# Mutating an antibody against IscR

An arginine on a helix of IscR, a bacterial helix-turn-helix transcriptional regulator, lay where both chains of a designed antibody Fv met their target, drawing an acidic side chain from each. Every structure and binding effect described here was predicted by computation, not measured.

Target sequence: MRISARTEYAVLALMKLAQHVDLHPMRAKDIAESADIPKAFLDQLLLDLRRAGLIRSIRGPGGGFALANHPENILLHDIILAVDSTALCSACGIKTADGSPCTLPAYCALREVWQQVDEAAERVLQGITLATLVDRQSELEGHTMFYI

Starting antibody: VH: EVKLHQSGAELVNPGASVKISCKAPGYTNPNFVMEWVKQRPGHGLEWIGEISFRFGNTNYNEKFKDKATFTADTSSNTAYMQLSSLTSDDSAVYYCAKDFLLYWGQGTTVTVSS VL: DIELTQSPSSMYASLGERVTITCKASQDIDNHLNWFQQKPGKSPKTLIYHADKLADGVPSRFSGSGSGQDYSLIISSLEFEDMGIYYCLQYEDDPFTFGGGTKLELK

A model of the two together, with the target as the first chain:
């Protein structure tokens, strides 16, 4: 499994929203600057995240983007699927083999192995929240600054 | 492939309320947003607003904020739109749609009797 | 609100003809535009999403182009089943808004 640059930038953007005071909205420009993400690329990621219901768009003065819910309720698994829908599919296109006839017998056995790999990855990623990542990042930043 | 199924046509009295359902079978992933659209002859298509399934966040077109109320039931993958204080101007076909209007339901005709 | 102006409002075309329908936005919408077809008594069917991406199951004679404020839907060779009303939609900014429609009729 390989984490795409899209996924890394999406996680960084959401971490900035999670770190923002009282989870108030941030403008796309401020997210891009804070997370060091190209603005045009960020705009596409924000649209994907909004379509998945992971962020909200708030109009008017003082508006921008905010998390759809508390960081404890936003799973890393959800973020990955919102911006890279096939990232967790080692045998892409065949998710439920039980109801589907297997037309390539030798391939069916290998596909079962890839399904087990995907399930293990999903279990790990469903156990990690945006809050976990934010807390760990804050620890690393505080630790690094203290000893330098 | 997403197939959205809406509840059937409604004939209602002025001043009443109606609740339209939209079911998205085939997926149990609650991380999506459902859009609602109104279509009347001579008035084109109008976006009413949206609801996120997982967290229940709503976003209404200002024109409809006192007319429409969205809810969602993640256990049944069903979104609902309630229209209140019905008038003849509310007679229309109402659609649900998913993924920024990429996938459309079949429509629900609401007729408010005069 | 972002206004979408479709042109023409209606047209006649012959089988096999190349048809172009335009949608002009009142501001830059960064390719956040869909095209759909609606036949009488039916729900809208998405043809093109994100300005230029062909939706699943849509014939390759349909294509989309444009950027910024100016977008086009192209039917390379008109077929009988292509009759109906065509709409554009922008989803760049709330409220999402639609074009006024283009009625396409066979000559």

The prefixes H: and L: mark the heavy and light chains, and target residues have no prefix. Numbering is sequential along each chain. Each variant was made from the template, meaning the best design so far.

That arginine, R50, formed salt bridges with H:E50 and L:D94, while H:F100 rested against it and its helical neighbours L47 and R51. Elsewhere, CDR-H1 and CDR-H2 reached D78 on another helix.

## H:S52D

With H:S52D, predicted binding worsened sharply. The small CDR-H2 serine had only grazed G53, and the aspartate variant could not be placed reliably on the target. A charged group may have been hard to accommodate so near the target's backbone. The starting design remained the template.

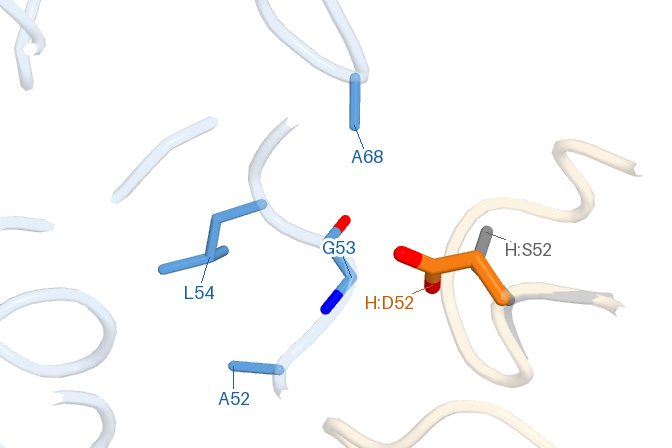
H:S52D is laid onto the earlier pose near A52, G53, L54 and A68, with the old side chain gray, the new one orange and target residues blue. Here and below, any dashes link polar atoms that lie close in one sampled model; a bond that most other predictions lack is treated as absent in the text.

## H:E50Q/H:F100Q

In the predictions, H:E50Q/H:F100Q appeared to compromise binding severely. Neutralizing H:E50 in CDR-H2 removed its salt bridge to R50, and the bridge from L:D94 also disappeared. In CDR-H3, H:Q100 hydrogen-bonded to R50 but lacked the ring's contact with L47. Lost charge pairing and lost nonpolar contact could both have mattered, and the pair was discarded.

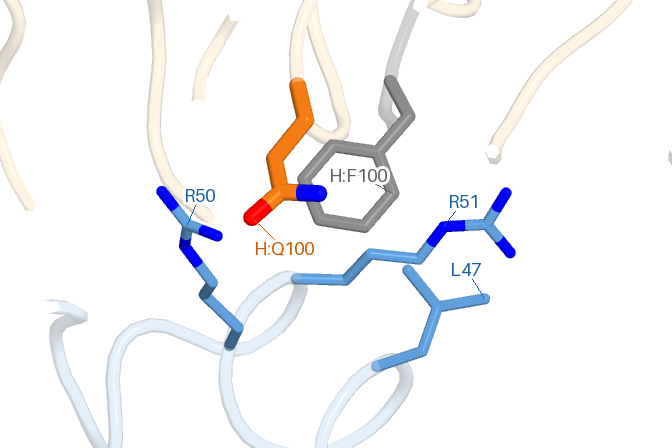
H:F100Q is shown with L47, R50 and R51.

## H:N31L

H:N31L was predicted to improve binding. The CDR-H1 asparagine had hydrogen-bonded to D78, whereas leucine lay against L54, D78 and L81. Nearby, H:F55 shifted from A68 toward L54 and I74, and H:N29 gained a hydrogen bond to the L81 backbone. Covering this largely hydrophobic patch apparently outweighed the losses, which included the salt bridge from H:E50 to R50. This variant became the template.

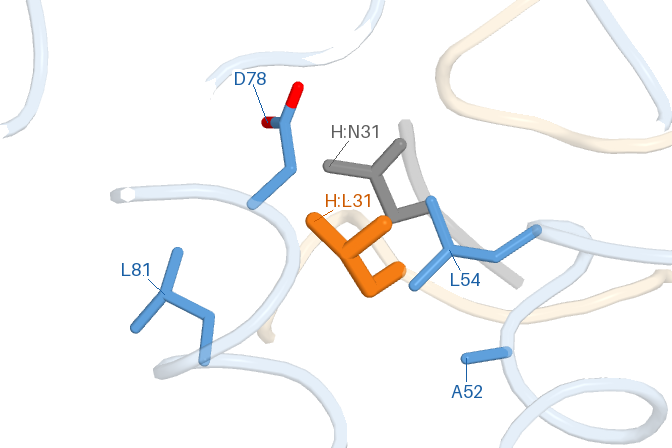
H:N31L is shown with A52, L54, D78 and L81.

## H:V33T

For H:V33T, computed binding held about level. This CDR-H1 position gripped R51 backbone to backbone, a bond that needs no particular side chain. Threonine, close to valine in shape, kept it and added a hydrogen bond to the R51 backbone. A new polar bond often only repays the cost of shedding water, which may explain the result. The template kept valine.

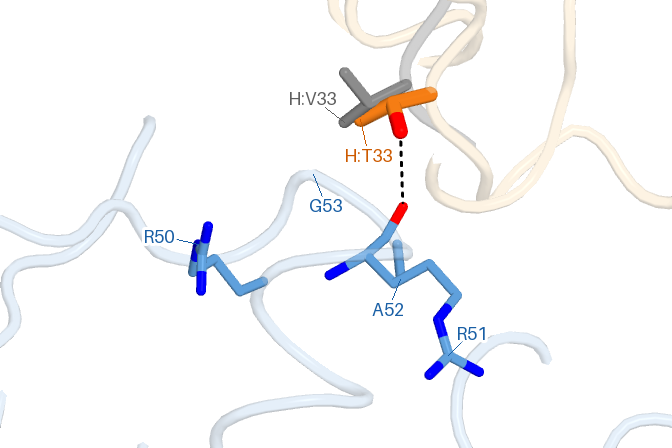
H:V33T is shown beside R50, R51, A52 and G53.

## H:F55Y

According to the modelling, H:F55Y weakened binding. The CDR-H2 phenylalanine had nestled against L54, N69 and I74. Tyrosine hydrogen-bonded to D78 but kept only L54 of those partners, and H:L31 lost its own contact with L54. The hydroxyl seemed to gain its bond at the expense of the surrounding fit, and the mutation was dropped.

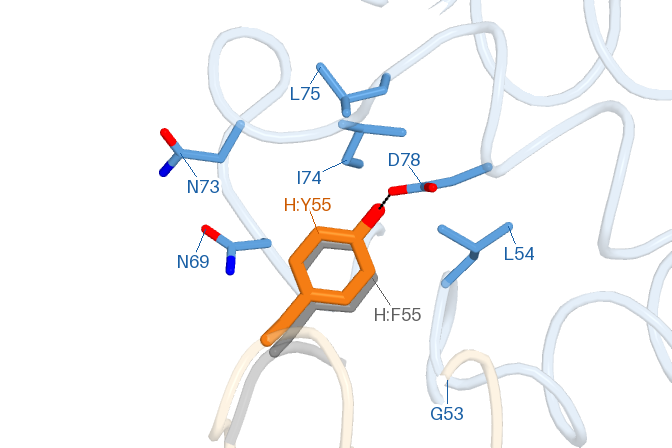
H:F55Y is shown among target residues including L54, N69, I74 and D78.

## H:F100R

H:F100R appeared to impair predicted binding greatly. Phenylalanine had covered L47, R50 and R51, but with arginine no dependable arrangement of the complex emerged. Repulsion from the target's arginines was a plausible cause, as was loss of the ring. The template was unchanged.

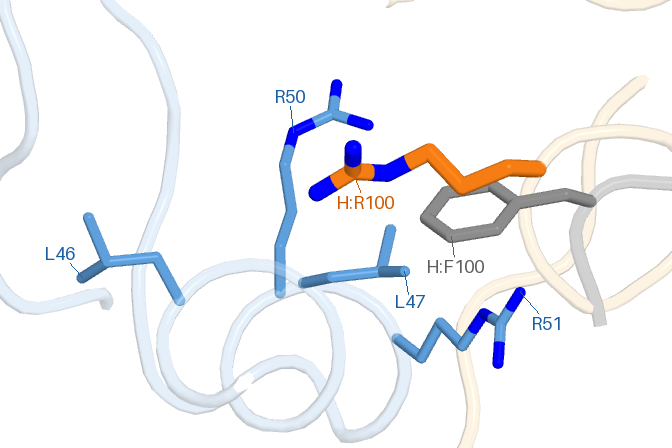
H:F100R is shown with L46, L47, R50 and R51.

## H:V33N/H:F55Q

With H:V33N/H:F55Q, modelled binding fell steeply. Polar amides replaced both the valine whose backbone held R51 and the ring that touched L54, N69 and I74. The resulting complex was too uncertain for its contacts to be read. Lost hydrophobic surface may have been responsible, though neither mutation could be blamed alone. Neither was kept.

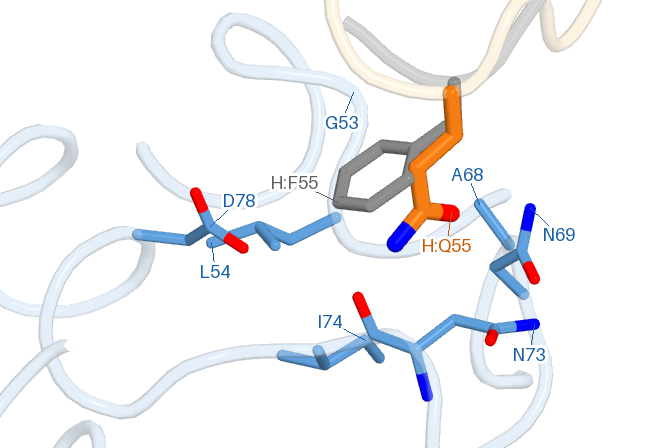
H:F55Q is laid onto the earlier pose near L54, N69, I74 and their neighbours.

## H:F53M

By the calculations, H:F53M appeared to boost binding. Neither phenylalanine nor methionine at this CDR-H2 position touched the target consistently, so the contacts did not explain the gain. The mutation joined H:N31L in the template.

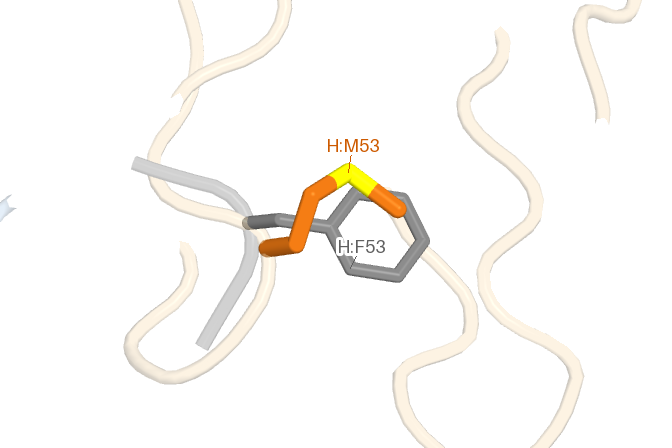
H:F53M is shown with no target residue close enough to be drawn.

## H:L31D

H:L31D was predicted to damage binding severely. In the current template, leucine sat against L54, D78, L81 and A82, while the aspartate variant found no convincing placement. Aspartate is of similar size, so chemistry was the likelier problem: it would bring a negative charge onto a nonpolar patch and next to D78. Leucine stayed.

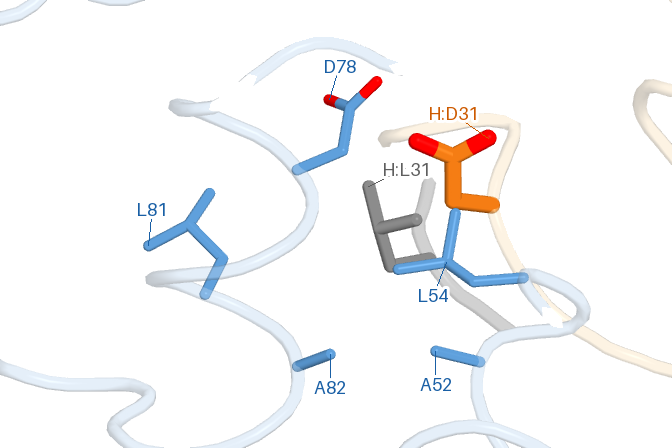
H:L31D is shown with A52, L54, D78, L81 and A82.

## H:F100I

For H:F100I, the consequence was weaker predicted binding. Isoleucine still touched R50 and R51 but no longer reached L47. New contacts from H:L31 to A52 and from H:D99 to R51 did not compensate. Hydrophobic character alone seemed insufficient without the breadth of the ring, and the template retained phenylalanine.

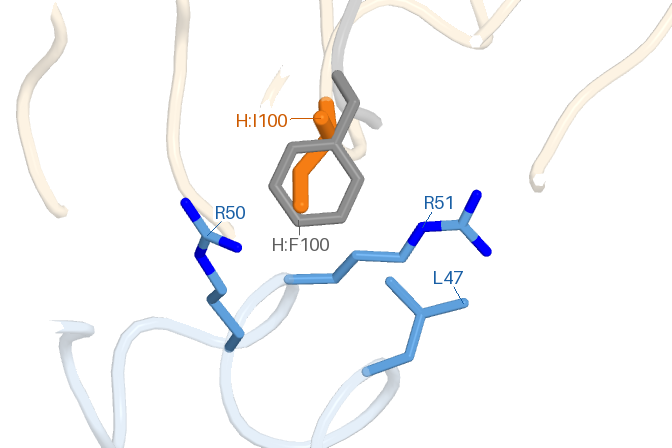
H:F100I is shown against L47, R50 and R51.

## H:V33I

H:V33I appeared to have little effect on computed binding. The larger side chain leaned on G53, while the backbone hydrogen bond with R51 was no longer seen. Together with the threonine variant, this suggested that the position tolerated different beta-branched residues without rewarding them. The mutation was not carried forward.

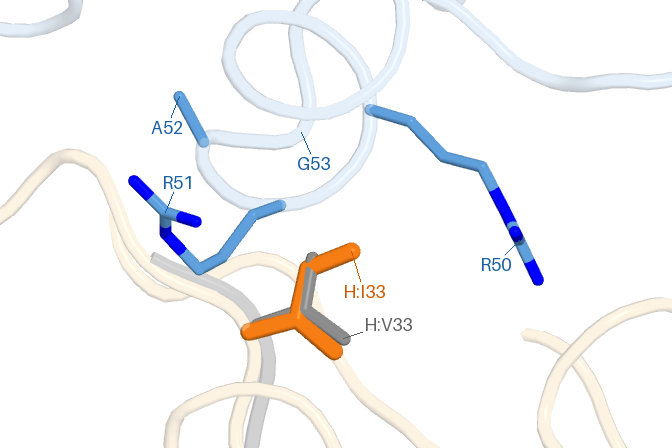
H:V33I is shown beside R50, R51, A52 and G53.

## L:H50E/L:P95T

In the predictions, L:H50E/L:P95T strengthened binding. The CDR-L2 histidine had merely brushed L47, whereas glutamate settled against it and formed a salt bridge with R51. In CDR-L3, neither L:P95 nor L:T95 made a lasting target contact. Around it, however, L:Y91 gained contact with L47, L:D93 made a backbone hydrogen bond to R50, and L:D94 recovered its salt bridge to R50. H:D99 lost contact with R51.

The new charge pair was an attractive explanation, but removing proline could also have let the loop adjust, and no variant separated the two. Both mutations entered the template.

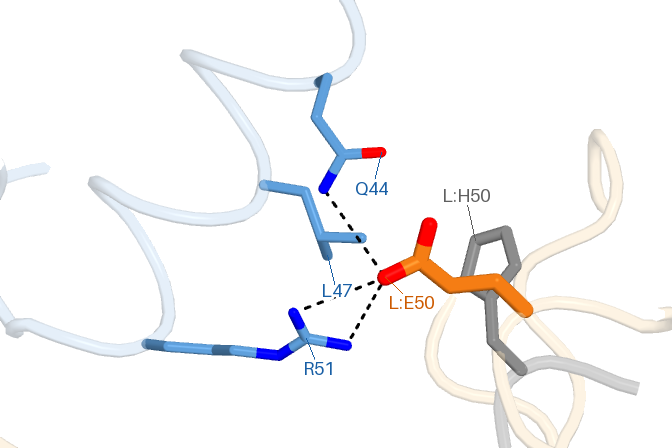
L:H50E is shown with Q44, L47 and R51.

## H:F100Q

With H:F100Q on its own, modelled binding worsened. Glutamine touched and hydrogen-bonded to R51 but gave up L47 and R50, and the salt bridge from L:D94 to R50 was lost. As with isoleucine, the replacement apparently could not span the surface that the ring had covered. It was set aside.

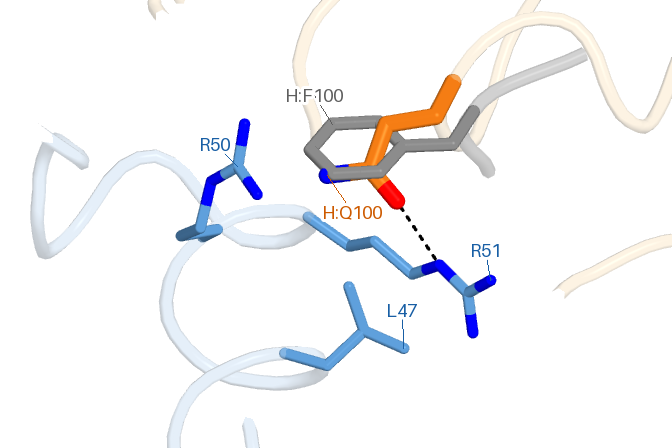
H:F100Q is shown beside L47, R50 and R51.

## L:Y91K

According to the modelling, L:Y91K compromised binding. The CDR-L3 tyrosine had rested on L47 and made a backbone hydrogen bond to R50, whereas lysine scarcely reached R50. L:H32 also lost L47, and L:E50 lost its bridge to R51. A flexible cation was probably a poor substitute for a ring beside this leucine and these arginines. Tyrosine was retained.

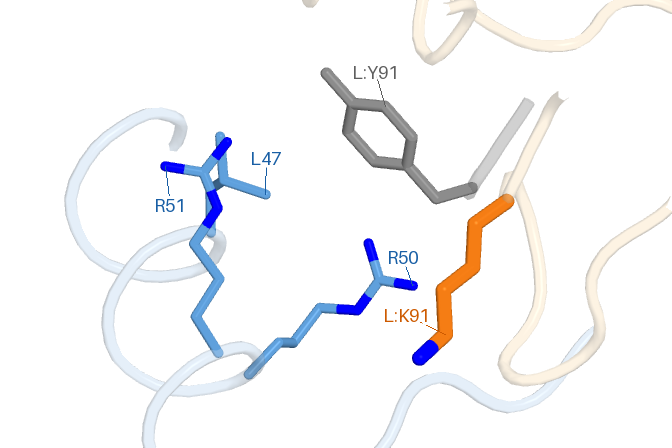
L:Y91K is shown with L47, R50 and R51.

## H:L31E/L:D94L

H:L31E/L:D94L was predicted to impair binding heavily. H:E31 left L54, L81 and A82 and lay against A52 and D78, bringing like charges together. In CDR-L3, L:L94 touched S57 and R59 but could not reproduce the aspartate's salt bridge to R50 or its hydrogen bond to the S57 backbone. The bonds from H:N29 to L81 and from L:D93 to R50 also vanished, and gains elsewhere did not make up the difference. Either mutation could have done the harm, and both were rejected.

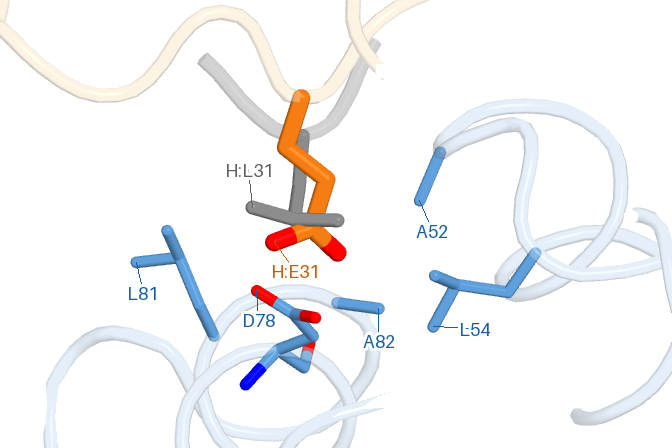
H:L31E is shown with A52, L54, D78, L81 and A82.

## H:N29M/H:F55S

For H:N29M/H:F55S, computed binding dropped markedly. Methionine in CDR-H1 lost the asparagine's hydrogen bond to the L81 backbone and only skimmed H77 and L81. Serine left just a faint touch on N69 where the ring had met L54, N69 and I74. Light-chain contacts with L47 and R50 loosened too. Both mutations removed interactions, so their shares of the loss were unclear. The template stood.

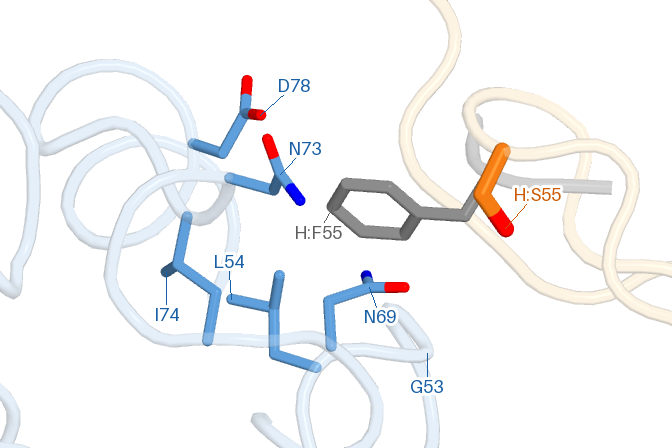
H:F55S is shown among target residues including L54, N69 and I74.

## The final design

The best design carried H:N31L/H:F53M/L:H50E/L:P95T. Its predicted binding was far better than that of the starting antibody, and its interface was modelled with confidence.

Final antibody: VH: EVKLHQSGAELVNPGASVKISCKAPGYTNPLFVMEWVKQRPGHGLEWIGEISMRFGNTNYNEKFKDKATFTADTSSNTAYMQLSSLTSDDSAVYYCAKDFLLYWGQGTTVTVSS VL: DIELTQSPSSMYASLGERVTITCKASQDIDNHLNWFQQKPGKSPKTLIYEADKLADGVPSRFSGSGSGQDYSLIISSLEFEDMGIYYCLQYEDDTFTFGGGTKLELK

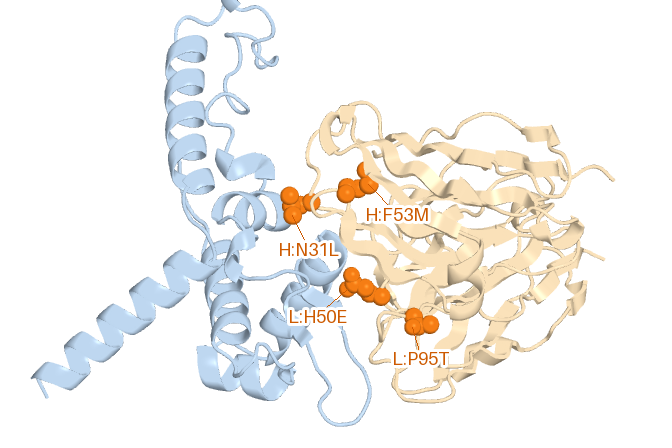
The whole final complex is shown with the target pale blue, the binder pale orange and the side chains that differ from the start as orange spheres.

## What IscR wanted from a binder

Around L47, R50 and R51, the predictions favored aromatic rings bordered by acids. H:F100 spanned these residues and outperformed isoleucine, glutamine and arginine, while L:Y91 outperformed lysine. L:D94 paired with R50 and L:E50 with R51, although both positions were changed only in double mutants.

Around L54, I74 and L81, the predictions favored nonpolar side chains: leucine at H:31 and phenylalanine at H:55, where even an added hydroxyl was costly. H:N29 and H:R54 supplied polar bonds to the L81 backbone and D78, respectively. H:33 accepted valine, threonine or isoleucine, and methionine was preferred to phenylalanine at H:53 for no visible reason.

The changes to avoid, on these predictions, were acids at H:31 or H:52, positive charges facing R50 and R51, and trading a well-seated ring for a hydrogen bond.